Client: The target is UPF0102 protein DCZ34_03125, from Clostridia.

Target sequence: MNTHVVGVKGEELAKKYLQRHHYKILEQNYATKLGEIDIIAYKQKTYIFVEVKARQDTRFGLPREAVTPYKQNKIKRVAEYYLLENNLLQKQFRFDCIEVLDGKINHIENAF

Starting minibinder: MKELVKALKEAIYRFFNGELSVDEILEVFRELKENPNVDKFYKKVAEMVEKAAENGNYKALLYILKFFYDFLADELKELEAEEAEAQ

Predicted starting complex, target first:
């Protein structure tokens, strides 16, 4: 089992990237019994639920690792809970992924 | 815990099939909120159900019930899988 743990540094880089690109950060490490969302952000009337993960270094032939269907489902249910708790069900929302490799950011909008 | 999960799931199912009234499903969630032996998450869902009903927000009420039904279905699968592995 190969687990890539994004450290506090990687999540801070993702946060700073989002702020630099005019996202408002609403939550970091939003945790529930259902799971956790790394960052919840807001931009242009849309709520963005962000998964931050280590980018696989493809220079050595390693494939880019996608967010698994299991992880996607957990994130979606946490997001639904957030929207319900804050009375935001009627709002626009999406799921993004931010990959971090050696301080470099790859932001994938509508990742799932 | 398995029996509670089954009972809650069944109650919501019966509600959507028209077998329980709004008042009857609200009583189920009132009892859940008052149960000292359930996880805080369950009590929070019960609070959201009651608040939606109090505010007359039936669209939110139905959405919360569907959300919780799906959660309970997954929880039941996990509990059943654990029992199968224990054999």
């Amino acid at each position: 089992m190969n687990t890539h743990v994004v450290g506090v540094k990687g999540e801070e880089l993702a946060k700073k990237y989002l702020q630099r690109h005019h996202y408002k950060i609403l939550e970091q490490n939003y945790a529930t019994k259902l799971g956790e969302i790394d960052i919840i952000a807001y931009k242009q009337k849309t709520y963005i639920f962000v998964e931050v993960k280590a980018r696989q270094d493809t220079r050595f032939g390693l494939p880019r690792e996608a967010v698994t269907p299991y992880k996607q489902n957990k994130i979606k249910r946490v997001a639904e809970y957030y929207l319900l708790e804050n009375n935001l069900l009627q709002k626009q929302f999406r799921f993004d992924c931010i990959e971090v490799l050696d301080g470099k950011i790859n932001h994938i909008e509508n990742a799932f | 815990m398995k029996e509670l999960v089954k009972a809650l799931k069944e109650a919501i199912y019966r509600f959507f099939n028209g077998e329980l009234s709004v008042d009857e499903i609200l009583e189920v969630f009132r009892e859940l909120k008052e149960n000292p032996n359930v996880d805080k998450f369950y009590k929070k869902v019960a609070e959201m159900v009651e608040k939606a009903a109090e505010n007359g927000n039936y669209k939110a009420l139905l959405y919360i019930l569907k959300f919780f039904y799906d959660f309970l279905a997954d929880e039941l699968k996990e509990l059943e899988a654990e029992e199968a592995e224990a054999q």

Consultant: All structures and binding outcomes here are computed predictions, not measurements.

Client: What does changing the binder's A to L at position 60 do?

Consultant: Predicted binding is stronger, and this becomes the running best. The starting design cannot be placed reliably on the target. Now L60, in helix 4, brushes the target's L84 and L89, so the longer hydrophobic side chain may provide a foothold.

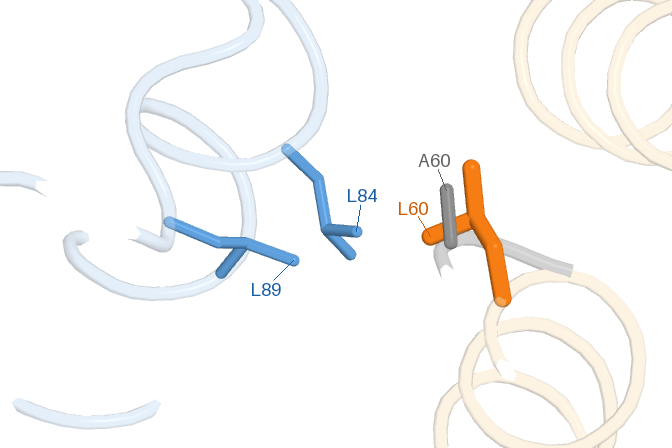
A to L at position 60 near target L84 and L89, with the old side chain gray, the new one orange and target residues blue. Only one of the repeated predictions is pictured each time, with dashes for its possible hydrogen bonds; some don't hold up in repeat predictions, and the text doesn't count them.

Client: Next, V to I at position 49, Y to R at 63 and E to A at 85?

Consultant: The modelled interaction gets stronger, so all three are kept. Binder Y63 hydrogen-bonds to target E80 and lies against E80, L84 and L89; R63 forms a salt bridge with E80 and still meets L89. The other two positions make no lasting contact. Elsewhere, binder D39 pairs with target K33, M48 meets target E85, and L60 reaches target N87. Charge pairing plausibly helps, but no change is isolated.

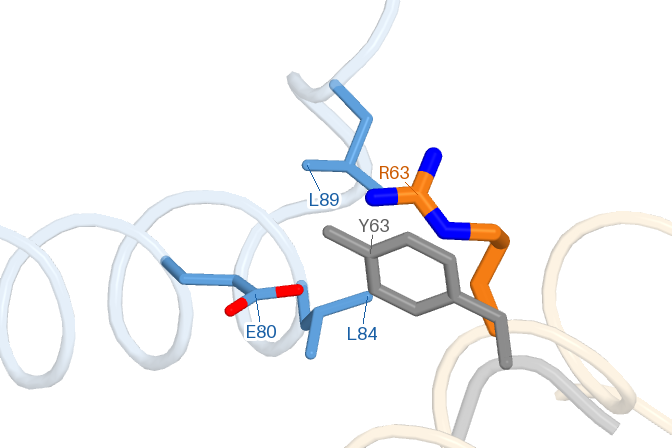
Y to R at position 63, with target E80, L84 and L89.

Client: And D to N at position 39, N to D at 57 and F to Y at 71?

Consultant: Predicted binding is much weaker, with no reliable placement. In the running best, loop residue D39 pairs with target K33, N57 grazes target N87, and F71 rests on target K33 and L34. Lost charge, added charge or the new hydroxyl could each contribute.

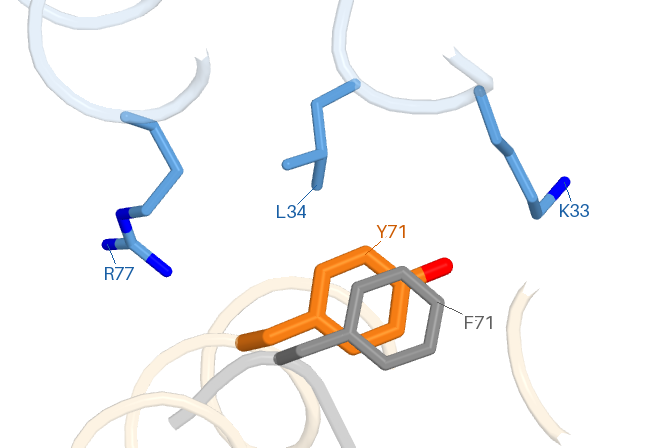
F to Y at position 71, with target K33, L34 and R77.

Client: What about L to W at position 60?

Consultant: This is expected to be a far weaker binder. L60 fits against the target's L84 and N87, whereas the variant finds no dependable position. The large rings probably overfill that space.

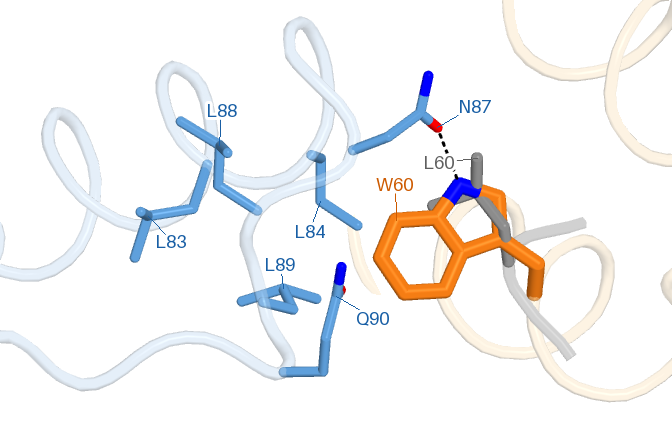
L to W at position 60, with target L83, L84, N87, L88, L89 and Q90.

Client: K to N at position 44?

Consultant: Predicted binding is essentially unchanged, and the running best stays. Either side chain, on helix 3, only skims target Y81, so there seems little to lose.

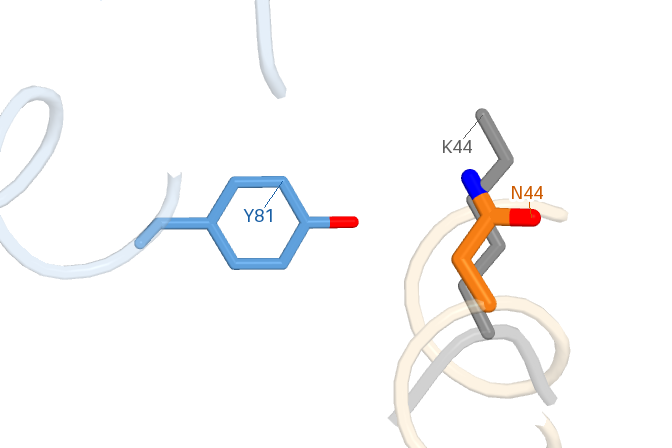
K to N at position 44, with target Y81.

Client: How does D to A at position 39 fare?

Consultant: It is predicted to diminish binding. Alanine loses the salt bridge to target K33 and makes no lasting contact, while binder I64 also leaves target L84. That suggests the charge pair helps seat the wider interface.

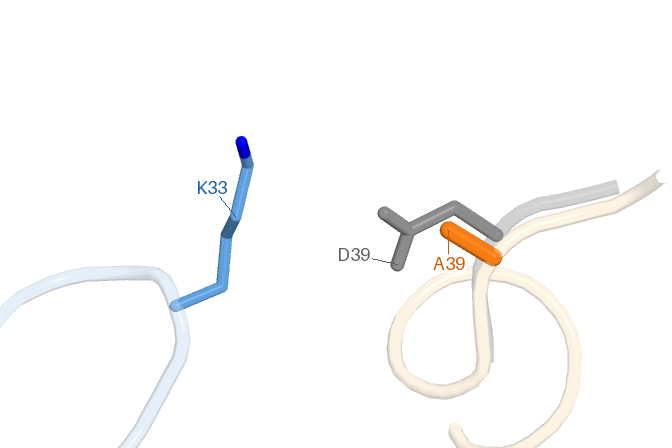
D to A at position 39, with target K33.

Client: I to G at position 64, with F to V at 67?

Consultant: The modelled interaction gets much weaker, and the placement becomes uncertain. In helix 4, I64 touches target L84 and F67 spans target L34, E80, Y81 and L84. Shrinking both probably removes central hydrophobic contact, and glycine may also loosen the helix.

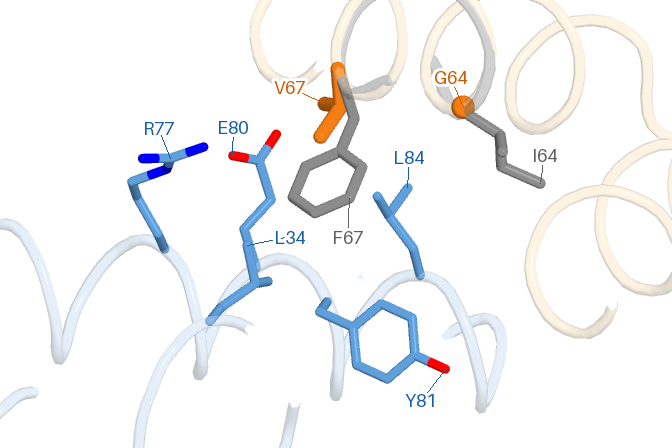
F to V at position 67 and I to G at 64, overlaid on the earlier pose with target L34, R77, E80, Y81 and L84.

Client: D to Y at position 39?

Consultant: Predicted binding is far weaker. The salt bridge to target K33 disappears, and the neutral ring finds no consistent partner.

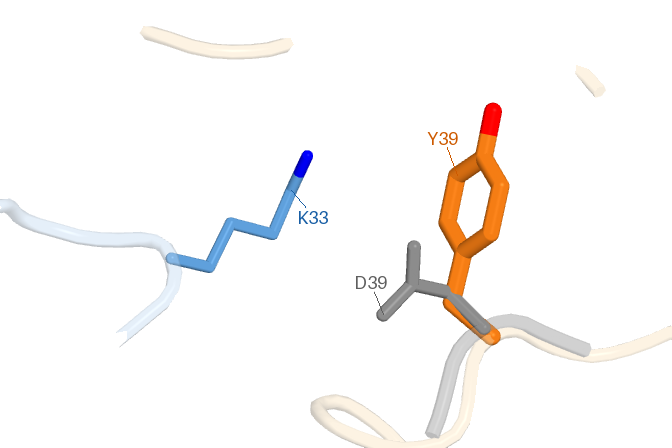
D to Y at position 39, with target K33.

Client: What happens with K to I at position 9, K to R at 44 and I to T at 64?

Consultant: Together they are predicted to boost binding and become the running best. Where K44 skims target Y81, R44 lies against target E85 and forms a salt bridge with it. T64 has lighter contact with target L84 than I64 does, and position 9, in helix 1, stays off the interface. The new charge pair is a plausible cause, though this round cannot separate the changes.

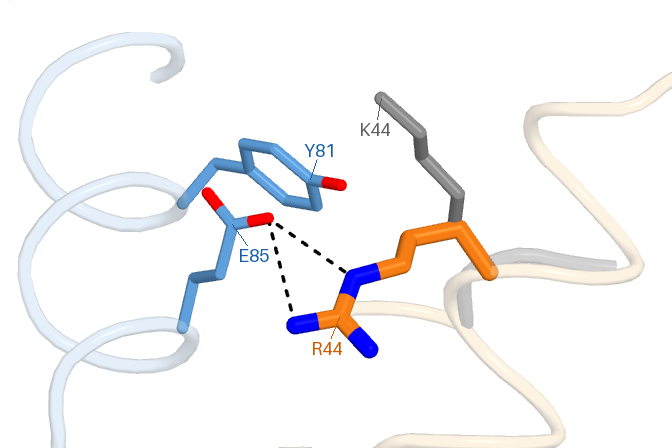
K to R at position 44, with target Y81 and E85.

Client: And D to Y at position 39 on this background?

Consultant: It is predicted to impair binding severely. This time the ring rests against target K33, but that apparently cannot replace the salt bridge.

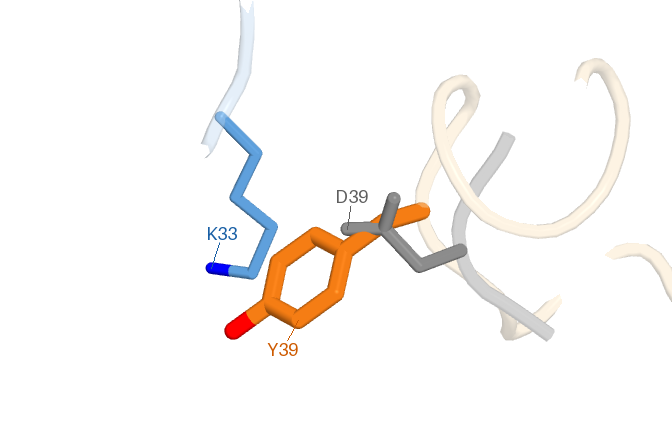
D to Y at position 39, with target K33.

Client: D to A at position 39, plus R to E at 44?

Consultant: Predicted binding is much weaker, and no convincing arrangement emerges. The changes remove the charges that pair with target K33 and E85, and binder E44 would probably repel E85.

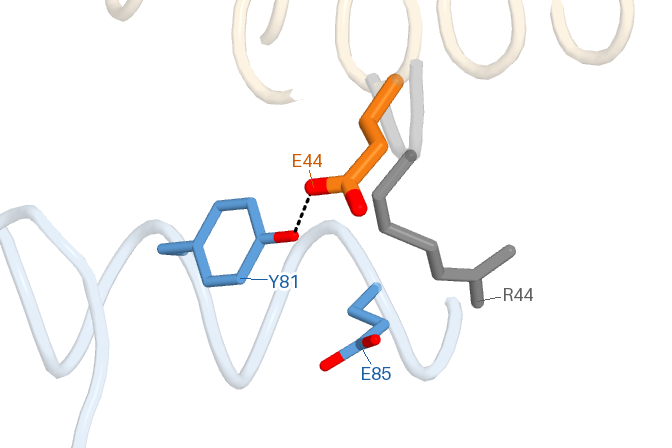
R to E at position 44, with target Y81 and E85.

Client: R to K at position 44, V to I at 45 and L to A at 65?

Consultant: The modelled interaction holds about level, so none is carried forward. K44 keeps the contact and salt bridge with target E85, suggesting either positive side chain can serve here. I45 grazes target Y81 just as V45 does, and position 65 makes no lasting contact either way.

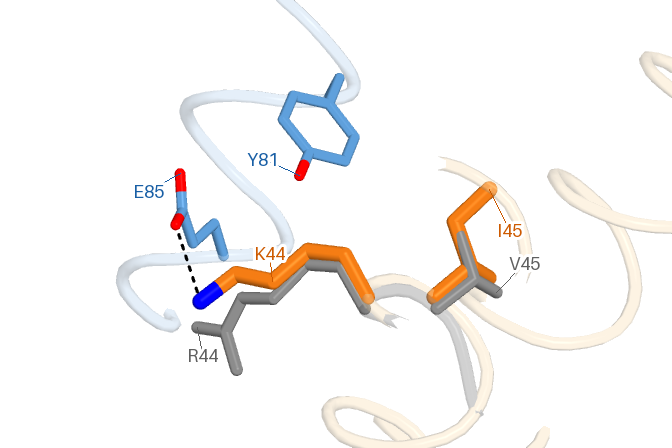
R to K at position 44 and V to I at 45, with target Y81 and E85.

Client: R to Y at position 44, V to D at 45 and M to S at 48?

Consultant: This is expected to be a much weaker binder, and it cannot be placed with confidence. Helix 3 gives up the charge facing target E85, gains an acid near target Y81, and loses the methionine covering target Y81, L84 and E85. Any of these could matter.

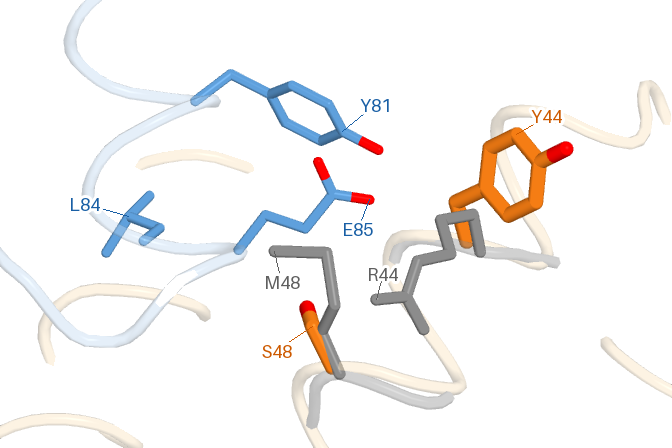
M to S at position 48 and R to Y at 44, overlaid on the earlier pose with target Y81, L84 and E85.

Client: D to N at position 39, R to E at 44 and E to L at 75?

Consultant: The modelled interaction gets far weaker, with no trustworthy placement. The partners of target K33 and E85 are neutralized and reversed, respectively, which likely matters more than replacing binder E75, which only skims K33.

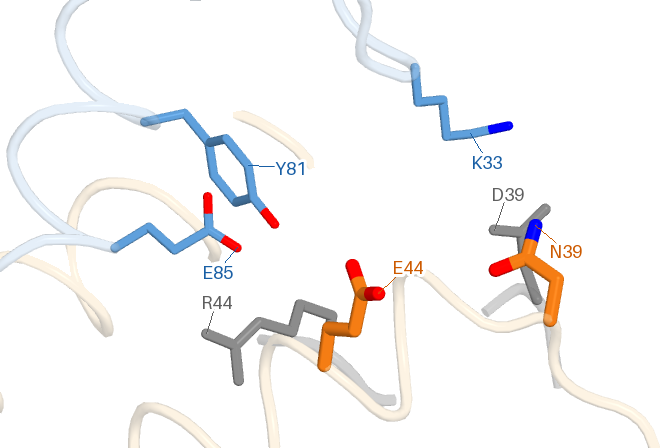
R to E at position 44 and D to N at 39, overlaid on the earlier pose with target K33, Y81 and E85.

Client: V to I at position 45, with K to L at 59?

Consultant: The pair is predicted to improve binding and becomes the running best. I45 now sits firmly against target Y81, which V45 only grazes. L59, in helix 4, meets target Q90, where K59 has no regular partner, and binder N57 gains a hydrogen bond to target N87. Closer packing may explain it, but I45 also appears in an earlier round without a gain, so it cannot take sole credit.

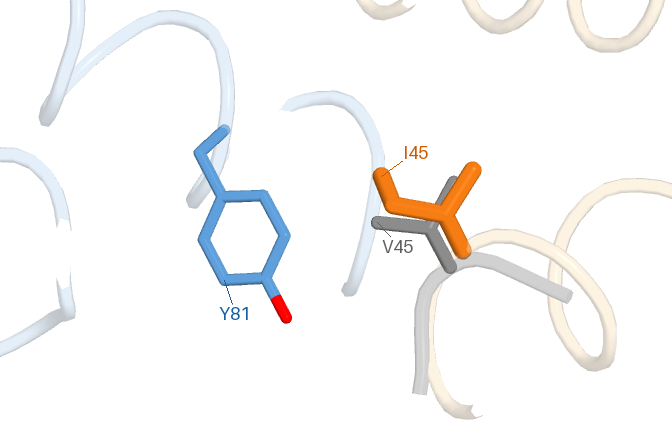
V to I at position 45, with target Y81.

Client: F to Y at position 41, and N to S at 57?

Consultant: Predicted binding is far weaker, and the binder's position becomes unclear. F41, in helix 3, nestles against target K33, L34 and Y81, where a hydroxyl may fit poorly. Serine may also be too short to keep N57's hydrogen bond to target N87.

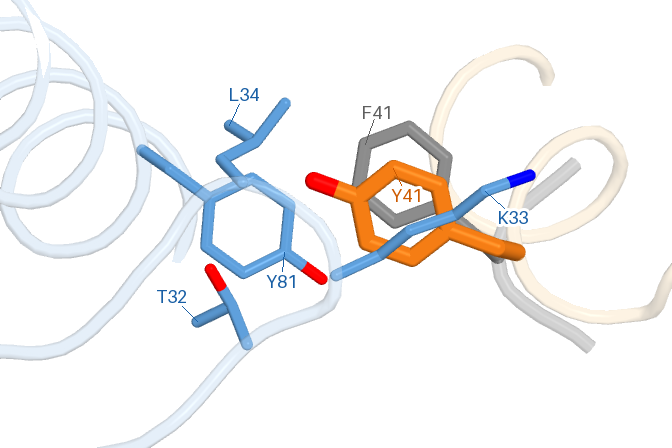
F to Y at position 41, with target T32, K33, L34 and Y81.

Client: D to N at position 39, R to Q at 44 and L to Y at 60?

Consultant: These are predicted to diminish binding greatly, leaving no reliable placement. Neutral amides cannot form the salt bridges to target K33 and E85, and tyrosine may crowd target L84 and N87, as tryptophan seems to.

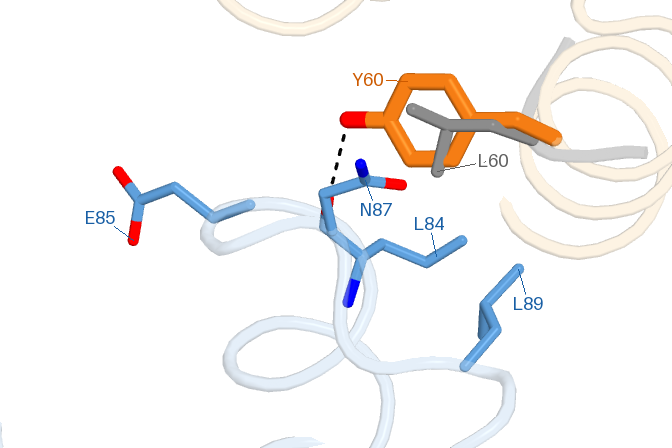
L to Y at position 60, with target L84, E85, N87 and L89.

Client: D to H at position 39, F to M at 41 and L to N at 60?

Consultant: The modelled interaction gets weaker. H39 touches target K33 without a salt bridge. M41 keeps F41's partners and adds target T32, while N60 trades leucine's packing for hydrogen bonds to target N87 and the backbone of target L84. The new contacts apparently do not make up for what is lost.

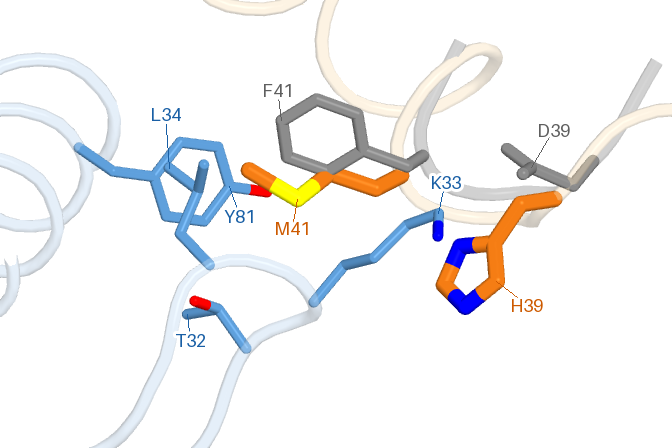
F to M at position 41 and D to H at 39, with target T32, K33, L34 and Y81.

Client: Which design comes out best overall?

Consultant: The one from round 15, which carries the changes from rounds 1, 2 and 9 as well. Its predicted binding is far stronger than the start's, and its interface is modelled with confidence.

Final sequence: MKELVKALIEAIYRFFNGELSVDEILEVFRELKENPNVDKFYKRIAEMIEKAAENGNYLLLLRTLKFFYDFLADELKELEAEEAAAQ

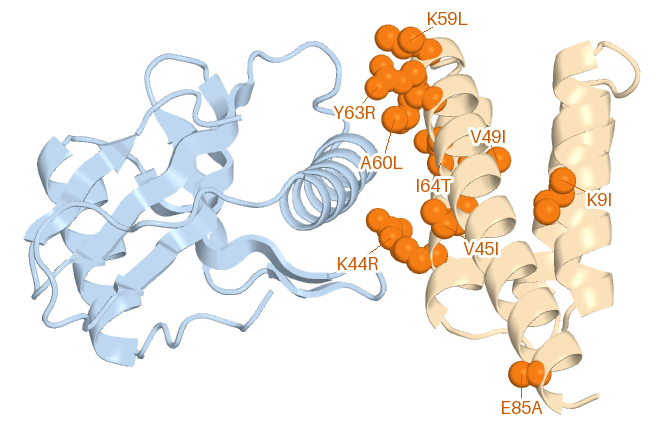
The final complex, with the target pale blue, the binder pale orange and side chains that differ from the start as orange spheres.

Client: So what does this target want from a binder?

Consultant: The predictions favor a hydrophobic center, with binder F41, I45, M48, L60, F67 and F71 covering the target's L34, Y81 and L84. Around it they favor complementary charges: binder D39 for target K33, R or K at 44 for E85, R63 for E80, and D74, never varied here, for R77. At the edge, binder N57 hydrogen-bonds to target N87 and L59 meets target Q90.

The clearest things to avoid are losing the acid at binder position 39 and putting a bulky ring at 60. The predictions also disfavor an acid at 44, small residues at 48 or 67, and tyrosine at 41 or 71, though those changes appear only in combinations.